# Side-chain replacements in a minibinder against a PadR regulator

The target is the transcription regulator PadR N-terminal domain-containing protein from Thermofilaceae.

Target sequence: MRKFGIKGRYGGALKLLILYSLKESPSYAYALMRKIEDLTGFKPSSGAFFPLLRHLERHGLIESEEVDKDGRRIKVYKLSRRGLEFLEAHQPQVQESLRLAKSFKKFNEMGCSRIFRVIGELVENIDRLNESQLEELRRVVLDFEYRVLGILKGDANV

Starting binder: DDFFFLMFYSGEVIEAFENGGKEEVKDALEDFREFIESVFAENPDSPDAKFGLEIYEALAEEYKER

The predicted pose of the binder on its target:
């Protein structure tokens, strides 16, 4: 996988999900973005998504063809022969990527993505907190960790 | 929400630092920079791209020091 630029637990998984989606059918970029949203629960912006397509095309795993649709020329992406062979040779990694995607989808369904926004607010504002506020924040963070780990071990009774 | 995808690009750089060589880190940094530039091209005021740029610059500085 590394010789094709597919590496890293999460970055590699996302690229494999794109290849998986194209094995099911050739697709326009926006249709692929929706397929990724269906798999992961998170919709990429065009800015986040097109670099992934460019990477896969640069490594010869996907191809594109311009076609006419509704009076416009748009790109349709498909697996190359090399891309299909790559997926077939790495089925365990594809299945792990699908499992990880399902976990992210559940994470989002539970509302846990709010944690990302809270982290962003903390980073922007933490330098304006006084010592008392910092002490309170530390206690909240430690309690959050404690409670989450307790849930994961089955200790929470709610 | 580009924050979720920011995690993937930054994580790839960190993985390369831990388990790869200089070429792997360089390639991951280039992909990360491309992601940031692509998001800025669509939304010059993107808070996710601004945050990502700060992370990128810290990781790129670490790469130069090695």
């Amino acid at each position: 996988m590394r010789k094709f630029g597919i590496k890293g637990r999460y970055g590699g998984a996302l690229k494999l999900l794109i290849l998986y989606s194209l094995k099911e059918s050739p697709s326009y970029a926006y249709a692929l973005m929706r397929k990724i949203e269906d798999l992961t629960g998170f919709k990429p912006s065009s800015g986040a998504f097109f670099p992934l397509l460019r990477h896969l095309e640069r490594h010869g795993l996907i191809e594109s063809e311009e076609v006419d649709k509704d009076g416009r020329r748009i790109k349709v992406y498909k697996l190359s022969r090399r891309g299909l062979e790559f997926l077939e040779a790495h089925q365990p990694q594809v299945q792990e990527s699908l499992r990880l995607a399902k976990s992210f989808k559940k994470f989002n369904e539970m509302g846990c993505s709010r944690i990302f926004r809270v982290i962003g607010e903390l980073v922007e504002n933490i330098d304006r907190l006084n010592e008392s506020q910092l002490e309170e924040l530390r206690r909240v963070v430690l309690d959050f960790e404690y409670r989450v780990l307790g849930i994961l071990k089955g200790d929470a009774n709610v | 929400d580009d924050f979720f995808f920011l995690m993937f690009y930054s994580g790839e750089v960190i993985e390369a630092f831990e388990n790869g060589g200089k070429e792997e880190v360089k390639d991951a940094l280039e992909d990360f920079r491309e992601f940031i530039e692509s998001v800025f091209a669509e939304n010059p005021d993107s808070p996710d791209a601004k945050f990502g740029l700060e992370i990128y610059e810290a990781l790129a500085e670490e790469y130069k020091e090695r």

Every structure and binding outcome here is computed, not measured.

## 1. Binder positions 4 and 39

The starting binder is the first template, and it receives two replacements: phenylalanine 4 to tryptophan and valine 39 to threonine. Phe4, in helix 1, lies against target Phe42, Phe104 and Phe116, while Val39, in helix 2, meets target Gly47.

The variant is one to drop, predicted to bind far worse. No reliable bound structure emerges. The larger ring may fit poorly among the target's phenylalanines, but this step cannot separate the two replacements.

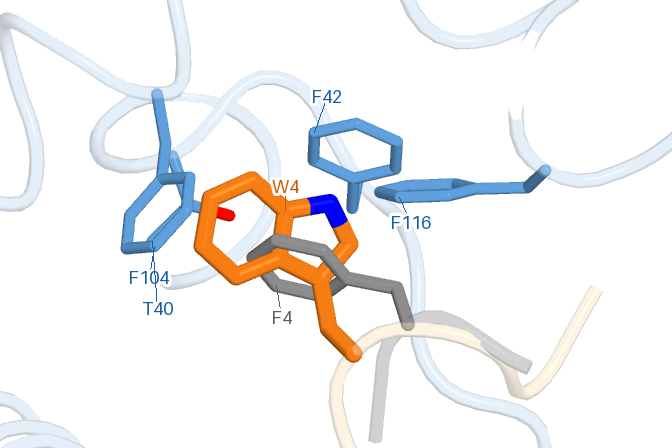
Phenylalanine 4 to tryptophan, laid onto the template's pose, with the old side chain gray, the new one orange, and target Thr40, Phe42, Phe104 and Phe116 blue. Dashes in these pictures mark polar contacts in a single prediction; the text goes by what most predictions agree on, which may be fewer bonds.

## 2. Binder positions 8 and 21

This step changes phenylalanine 8 to methionine and glycine 21 to threonine. Phe8, in helix 1, touches target Tyr10, Leu14 and Phe104. The binder's Gly21 lies in a loop with no lasting target contact.

The pair seems to help predicted binding, and the variant becomes the template. Met8 keeps the same partners, and Thr21 likewise finds no steady contact. Binder Phe5 gains target Ile36, binder Val39 reaches target Ala48, and binder Ser38 hydrogen-bonds to the target's Gly47 backbone. A flexible methionine may let the helices settle more closely, although neither replacement can be credited alone.

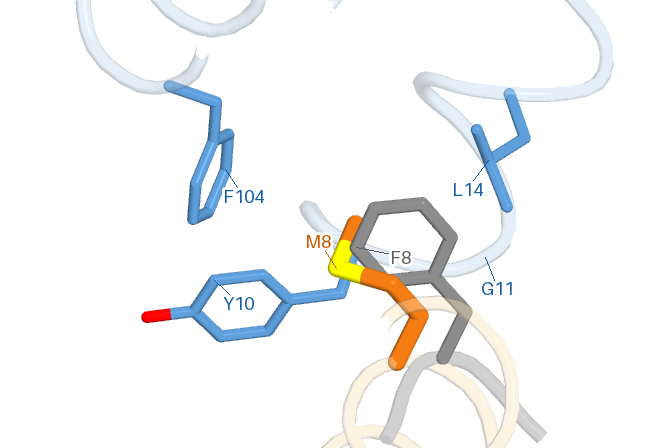
Phenylalanine 8 to methionine, with target Tyr10, Gly11, Leu14 and Phe104.

## 3. Binder position 12

The replacement is glutamate 12 to aspartate, in helix 1. The template's Glu12 hydrogen-bonds to the backbone of target Gly11.

Relative to the template, predicted affinity is lowered, and glutamate stays. Asp12 touches target Gly8 and Tyr10 and bonds to the backbone from Arg9 to Gly11. However, binder Glu34 loses target Pro51, and binder Glu42 loses its bond to target Gly47. The shorter acid may engage the target loop at the expense of helix 2.

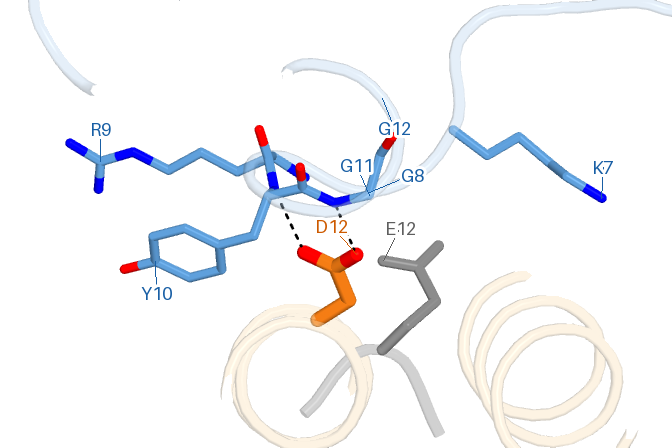
Glutamate 12 to aspartate, with the target segment from Lys7 to Gly12.

## 4. Binder position 34

This step changes glutamate 34 to phenylalanine. From helix 2, Glu34 rests on target Pro51 and forms salt bridges with target Arg54 and Arg58.

In a word, the prediction is worse, and the template stands. The variant cannot be placed on the target with confidence. A neutral ring cannot form salt bridges, so the loss of charge pairing is a likely cause.

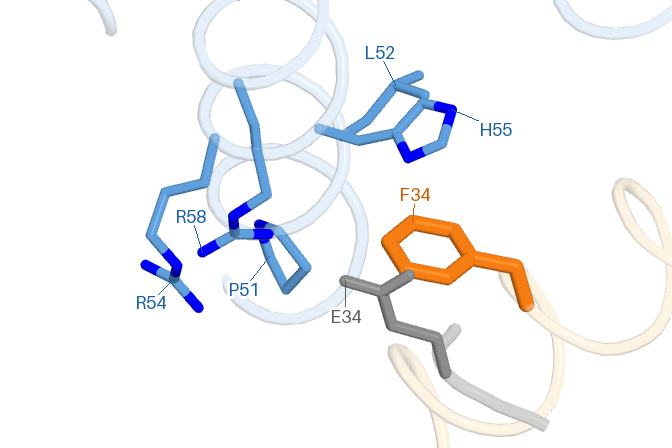
Glutamate 34 to phenylalanine, with target Pro51, Arg54, His55 and Arg58.

## 5. Binder positions 4 and 8

Helix 1 receives phenylalanine 4 to alanine and methionine 8 to leucine. Phe4 contacts target Phe42, Phe104 and Phe116, and Met8 contacts target Tyr10, Leu14 and Phe104.

This variant is discarded, with far weaker binding expected. Its position on the target is uncertain. Alanine probably leaves a hollow among the aromatic rings, and branched leucine may adapt less readily than methionine, but their shares of the loss are unknown.

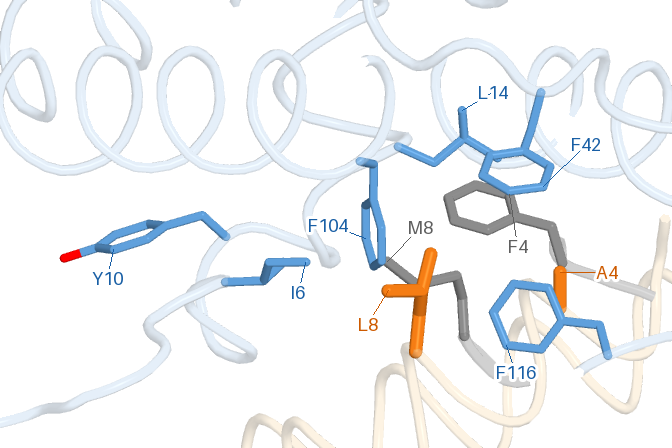
Phenylalanine 4 to alanine and methionine 8 to leucine, with target Tyr10, Leu14, Phe42, Phe104 and Phe116.

## 6. Binder position 39

Valine 39 to threonine is now made alone. The template's Val39 lies against target Gly47 and Ala48.

The replacement seems to hurt predicted binding and is not kept. Thr39 still touches target Ala48 and hydrogen-bonds to the backbone there and at Gly47, but the binder shifts and its Glu42 loses a bond to target Gly47. The new bonds may not repay the cost of stripping water from a hydroxyl. The loss is smaller than in step 1, which suggests that tryptophan contributed there, although the templates differ.

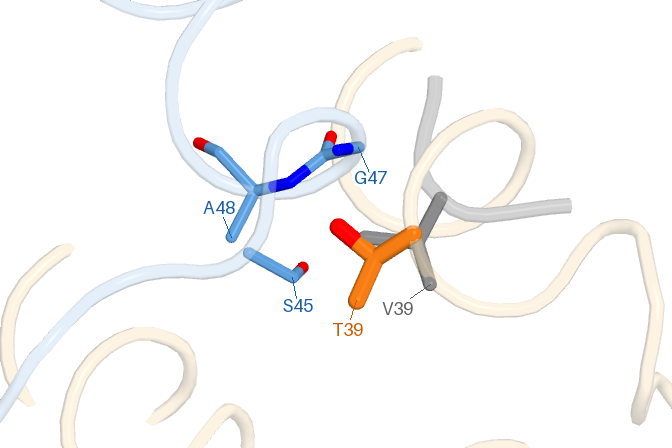
Valine 39 to threonine, with target Ser45, Gly47 and Ala48.

## 7. Binder position 12

Consider glutamate 12 to tryptophan, which puts a large ring in place of the acid bonded to the target's Gly11 backbone.

Computed affinity falls below that of the template, which is retained. Trp12 leans on target Gly11 and Lys15 without making the hydrogen bond. Added bulk appears to be a poor substitute for a polar contact here.

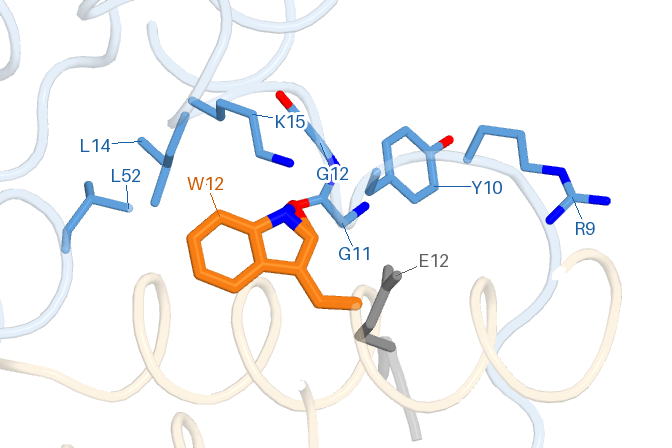
Glutamate 12 to tryptophan, with target Tyr10, Gly11, Gly12 and Lys15.

## 8. Binder position 28

The replacement is alanine 28 to leucine, in helix 2. Ala28 only grazes target Lys7.

In short, the prediction is far worse, and alanine stays. No dependable complex is obtained, so contacts cannot explain the result. One possibility is that leucine lacks room, since a residue with little target contact can still sit in a tight space.

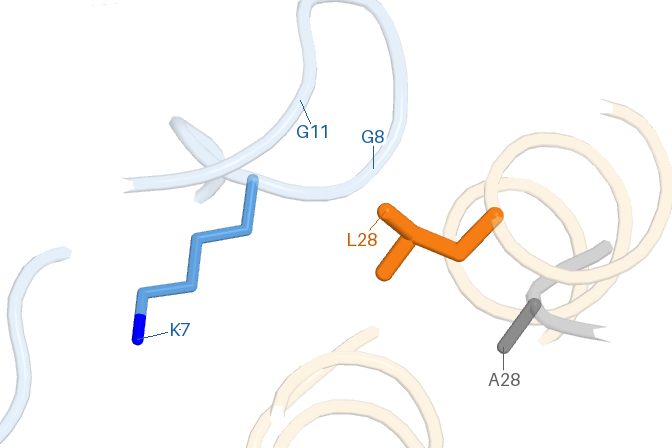
Alanine 28 to leucine, with target Lys7, Gly8 and Gly11.

## 9. Binder position 4

This step changes phenylalanine 4 to aspartate, exchanging the ring that meets target Phe42, Phe104 and Phe116 for a short acid.

The variant is dropped, as it is predicted to bind far less well. It has no convincing bound arrangement. A charge among nonpolar rings is probably costly, as is the lost packing. Together with steps 1 and 5, this single replacement suggests a site suited to both the size and the hydrophobicity of phenylalanine.

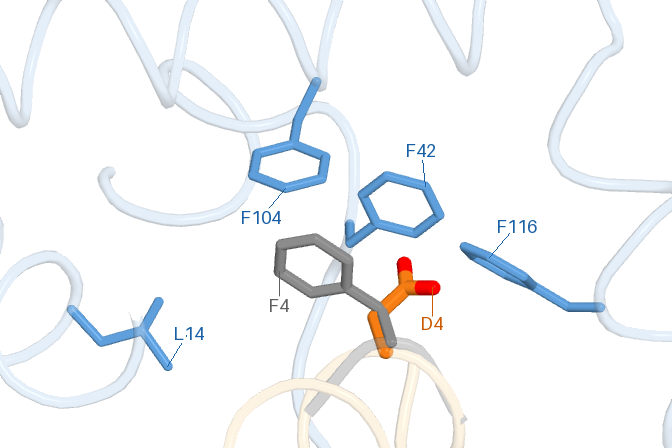
Phenylalanine 4 to aspartate, laid onto the template's pose, with target Leu14, Phe42, Phe104 and Phe116.

## 10. Binder position 31

The replacement is aspartate 31 to methionine, in helix 2. In the template, Asp31 forms a salt bridge with target Lys15.

The change seems to help predicted binding greatly, and the variant becomes the template. Met31 lies against target Lys15, Leu52 and His55, while binder Asp27 gains hydrogen bonds to target His55 and His59. A long nonpolar side chain probably covers this partly hydrophobic patch better than a short acid, enough to outweigh the lost salt bridge.

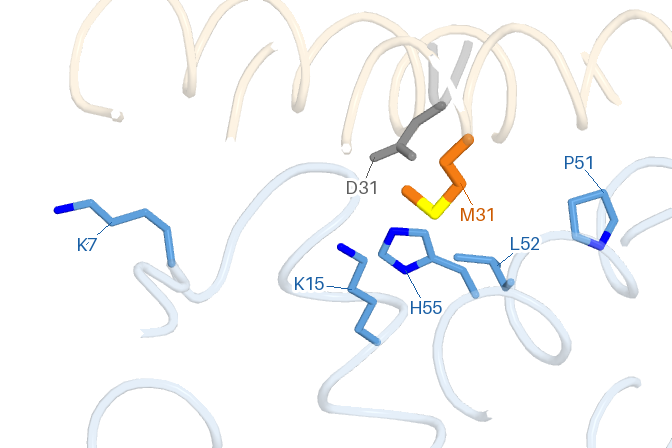
Aspartate 31 to methionine, with target Lys15, Pro51, Leu52 and His55.

## 11. Binder position 12

Consider glutamate 12 to aspartate on the new template, where Glu12 touches target Gly11 and pairs with the charge of target Lys15.

Modelled affinity is again lowered, so glutamate remains. Asp12 contacts target Gly12 and bonds to the target's Ala13 backbone, but the salt bridge is gone. Binder Met8 also loses target Phe104, and binder Val39 loses target Ala48. Because the charge is unchanged, the reach of the side chain probably matters.

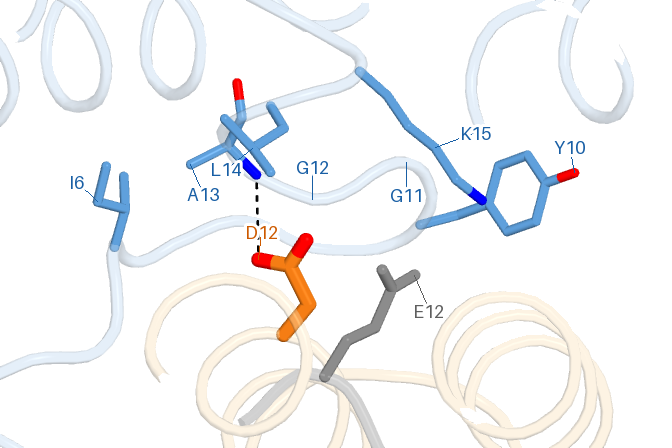
Glutamate 12 to aspartate, with target Gly11, Gly12, Ala13 and Lys15.

## 12. Binder position 3

This step changes phenylalanine 3 to leucine. At the start of helix 1, Phe3 rests on target Phe116 and Ile119.

Put briefly, predicted binding is far worse, and the template is unchanged. Leu3 keeps the same partners, but binder Asp2 loses its bond to the target's Ser45 backbone, and binder Tyr9 and Val39 lose packing against target Leu52 and Ala48, respectively. The aromatic ring may help seat the whole binder in a way that the smaller leucine cannot.

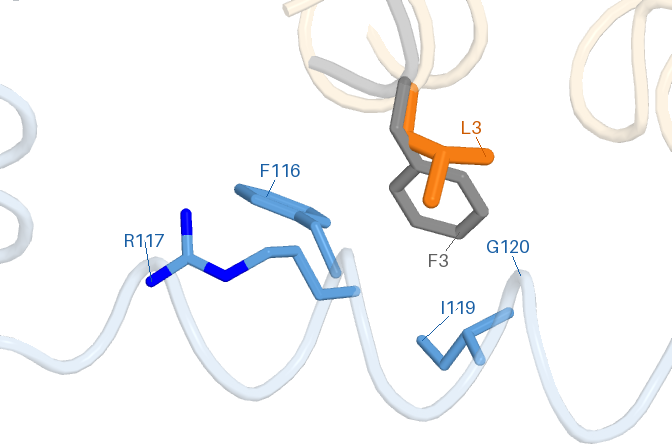
Phenylalanine 3 to leucine, with target Phe116, Arg117, Ile119 and Gly120.

## 13. Binder position 39

Valine 39 to isoleucine adds a carbon to the side chain facing target Gly47 and Ala48.

The variant is set aside, predicted to bind the target worse. Ile39 retains only target Gly47. Binder Glu42 loses contact with target Ser46, and binder Asp2 loses its bond to the target's Ser45 backbone. Taken with the threonine result, this suggests a close approach that favors a small nonpolar group.

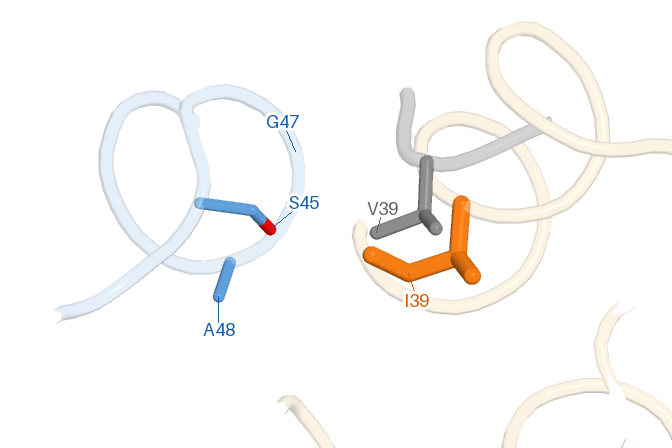
Valine 39 to isoleucine, with target Ser45, Gly47 and Ala48.

## 14. Binder position 7

The replacement is methionine 7 to glutamine, in helix 1. Met7 lies against target Phe116.

The change appears to weaken computed binding and is not carried forward. Gln7 leaves target Phe116 and only brushes target Ile6. Binder Ile14 and Ile55 gain contacts with that same isoleucine, evidently without making up the difference. Although similar in length to methionine, a polar amide probably suits the aromatic surface less well.

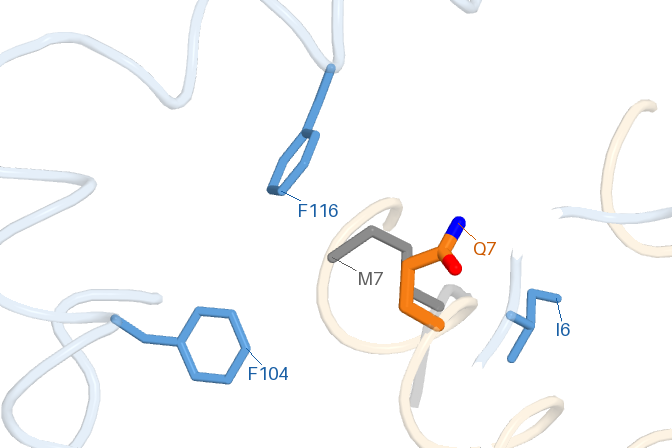
Methionine 7 to glutamine, with target Ile6, Phe104 and Phe116.

## 15. Binder position 12

Consider glutamate 12 to glutamine, which keeps the shape but removes the charge. Glu12 touches target Gly11 and forms a salt bridge with target Lys15.

Expected affinity is lower than the template's, and glutamate is kept. Gln12 still meets target Gly11 but has no salt bridge. Binder Met31 also loses target Lys15, and binder Asp27 loses its bond to target His55. With aspartate and tryptophan also disfavored, the position seems to need both the charge and the length of glutamate.

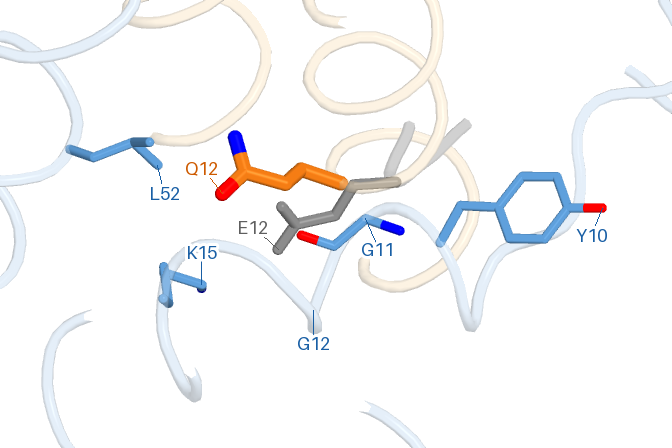
Glutamate 12 to glutamine, with target Tyr10, Gly11, Gly12 and Lys15.

## 16. Binder position 15

This step changes glutamate 15 to glycine. From helix 1, Glu15 contacts target Lys7 and forms a salt bridge with target Arg9.

In a word, the prediction is better, and the variant becomes the template. Gly15 scarcely reaches target Gly8, and binder Met31 loses target Lys15, so the contacts do not explain the gain. Removing the side chain may give the neighboring target loop more room.

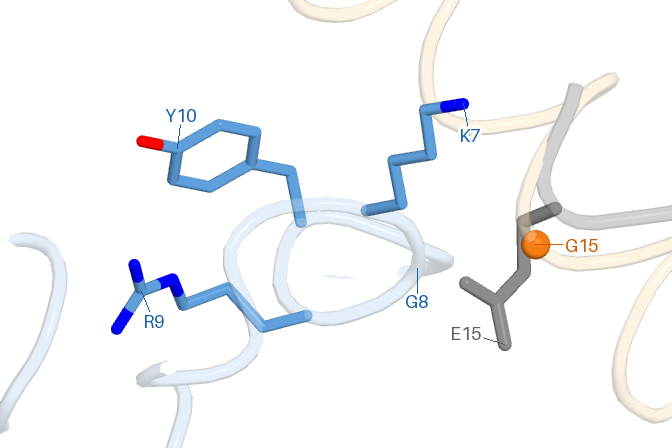
Glutamate 15 to glycine, with target Lys7, Gly8, Arg9 and Tyr10.

## 17. Binder positions 3 and 5

Helix 1 receives phenylalanine 3 to serine and phenylalanine 5 to asparagine. Phe3 meets target Phe116 and Ile119, while Phe5 nestles among target Leu14, Ile36, Phe42, Lys43, Pro44 and Ala48.

The variant is one to drop, with far worse binding predicted. No trustworthy placement on the target is found. Small polar side chains probably cannot replace so much hydrophobic packing, though the loss cannot be divided between the two replacements.

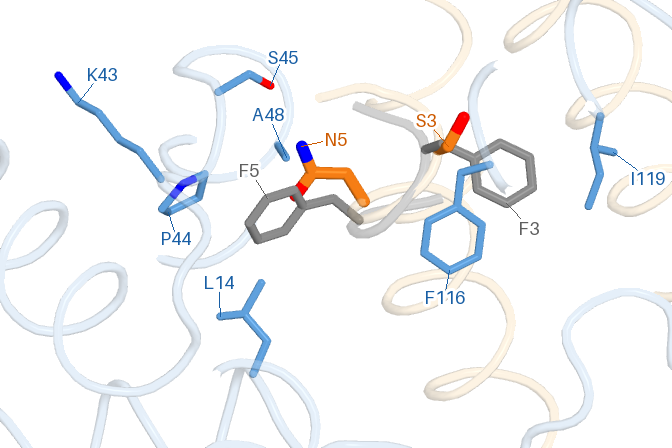
Phenylalanine 3 to serine and phenylalanine 5 to asparagine, with target Leu14, Pro44, Ala48, Phe116 and Ile119.

## What the predictions favor

The best design is the template from step 16, predicted to bind far better than the starting binder. It carries phenylalanine 8 to methionine, glutamate 15 to glycine, glycine 21 to threonine and aspartate 31 to methionine.

Final binder: DDFFFLMMYSGEVIGAFENGTKEEVKDALEMFREFIESVFAENPDSPDAKFGLEIYEALAEEYKER

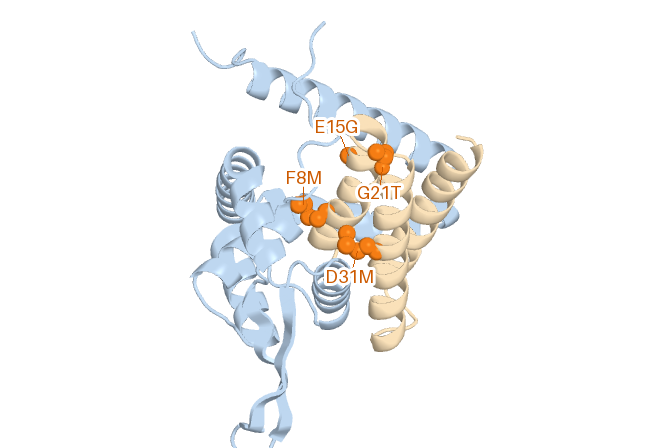
The final complex, with the target pale blue, the binder pale orange, and side chains that differ from the start as orange spheres.

The predictions favor a hydrophobic face on binder helix 1, where Phe3, Phe4, Phe5, Met7 and Met8 cover a target surface that includes Leu14, Phe42, Phe104, Phe116 and Ile119. Farther along, binder position 12 does best as glutamate, which reaches target Lys15, and position 15 does better as glycine than as glutamate.

On binder helix 2, they favor methionine at 31 against target Leu52 and His55, glutamate at 34 opposite target Arg54 and Arg58, and valine at 39 over target Gly47 and Ala48.

They weigh against shrinking the binder's rings at 3 and 4, putting polar groups on its hydrophobic face, adding bulk at 28 or 39, and removing the charge at 12 or 34. Polar contacts are best judged site by site: new hydrogen bonds at binder positions 12 and 39 accompany predicted losses, while giving up salt bridges at 15 and 31 accompanies predicted gains.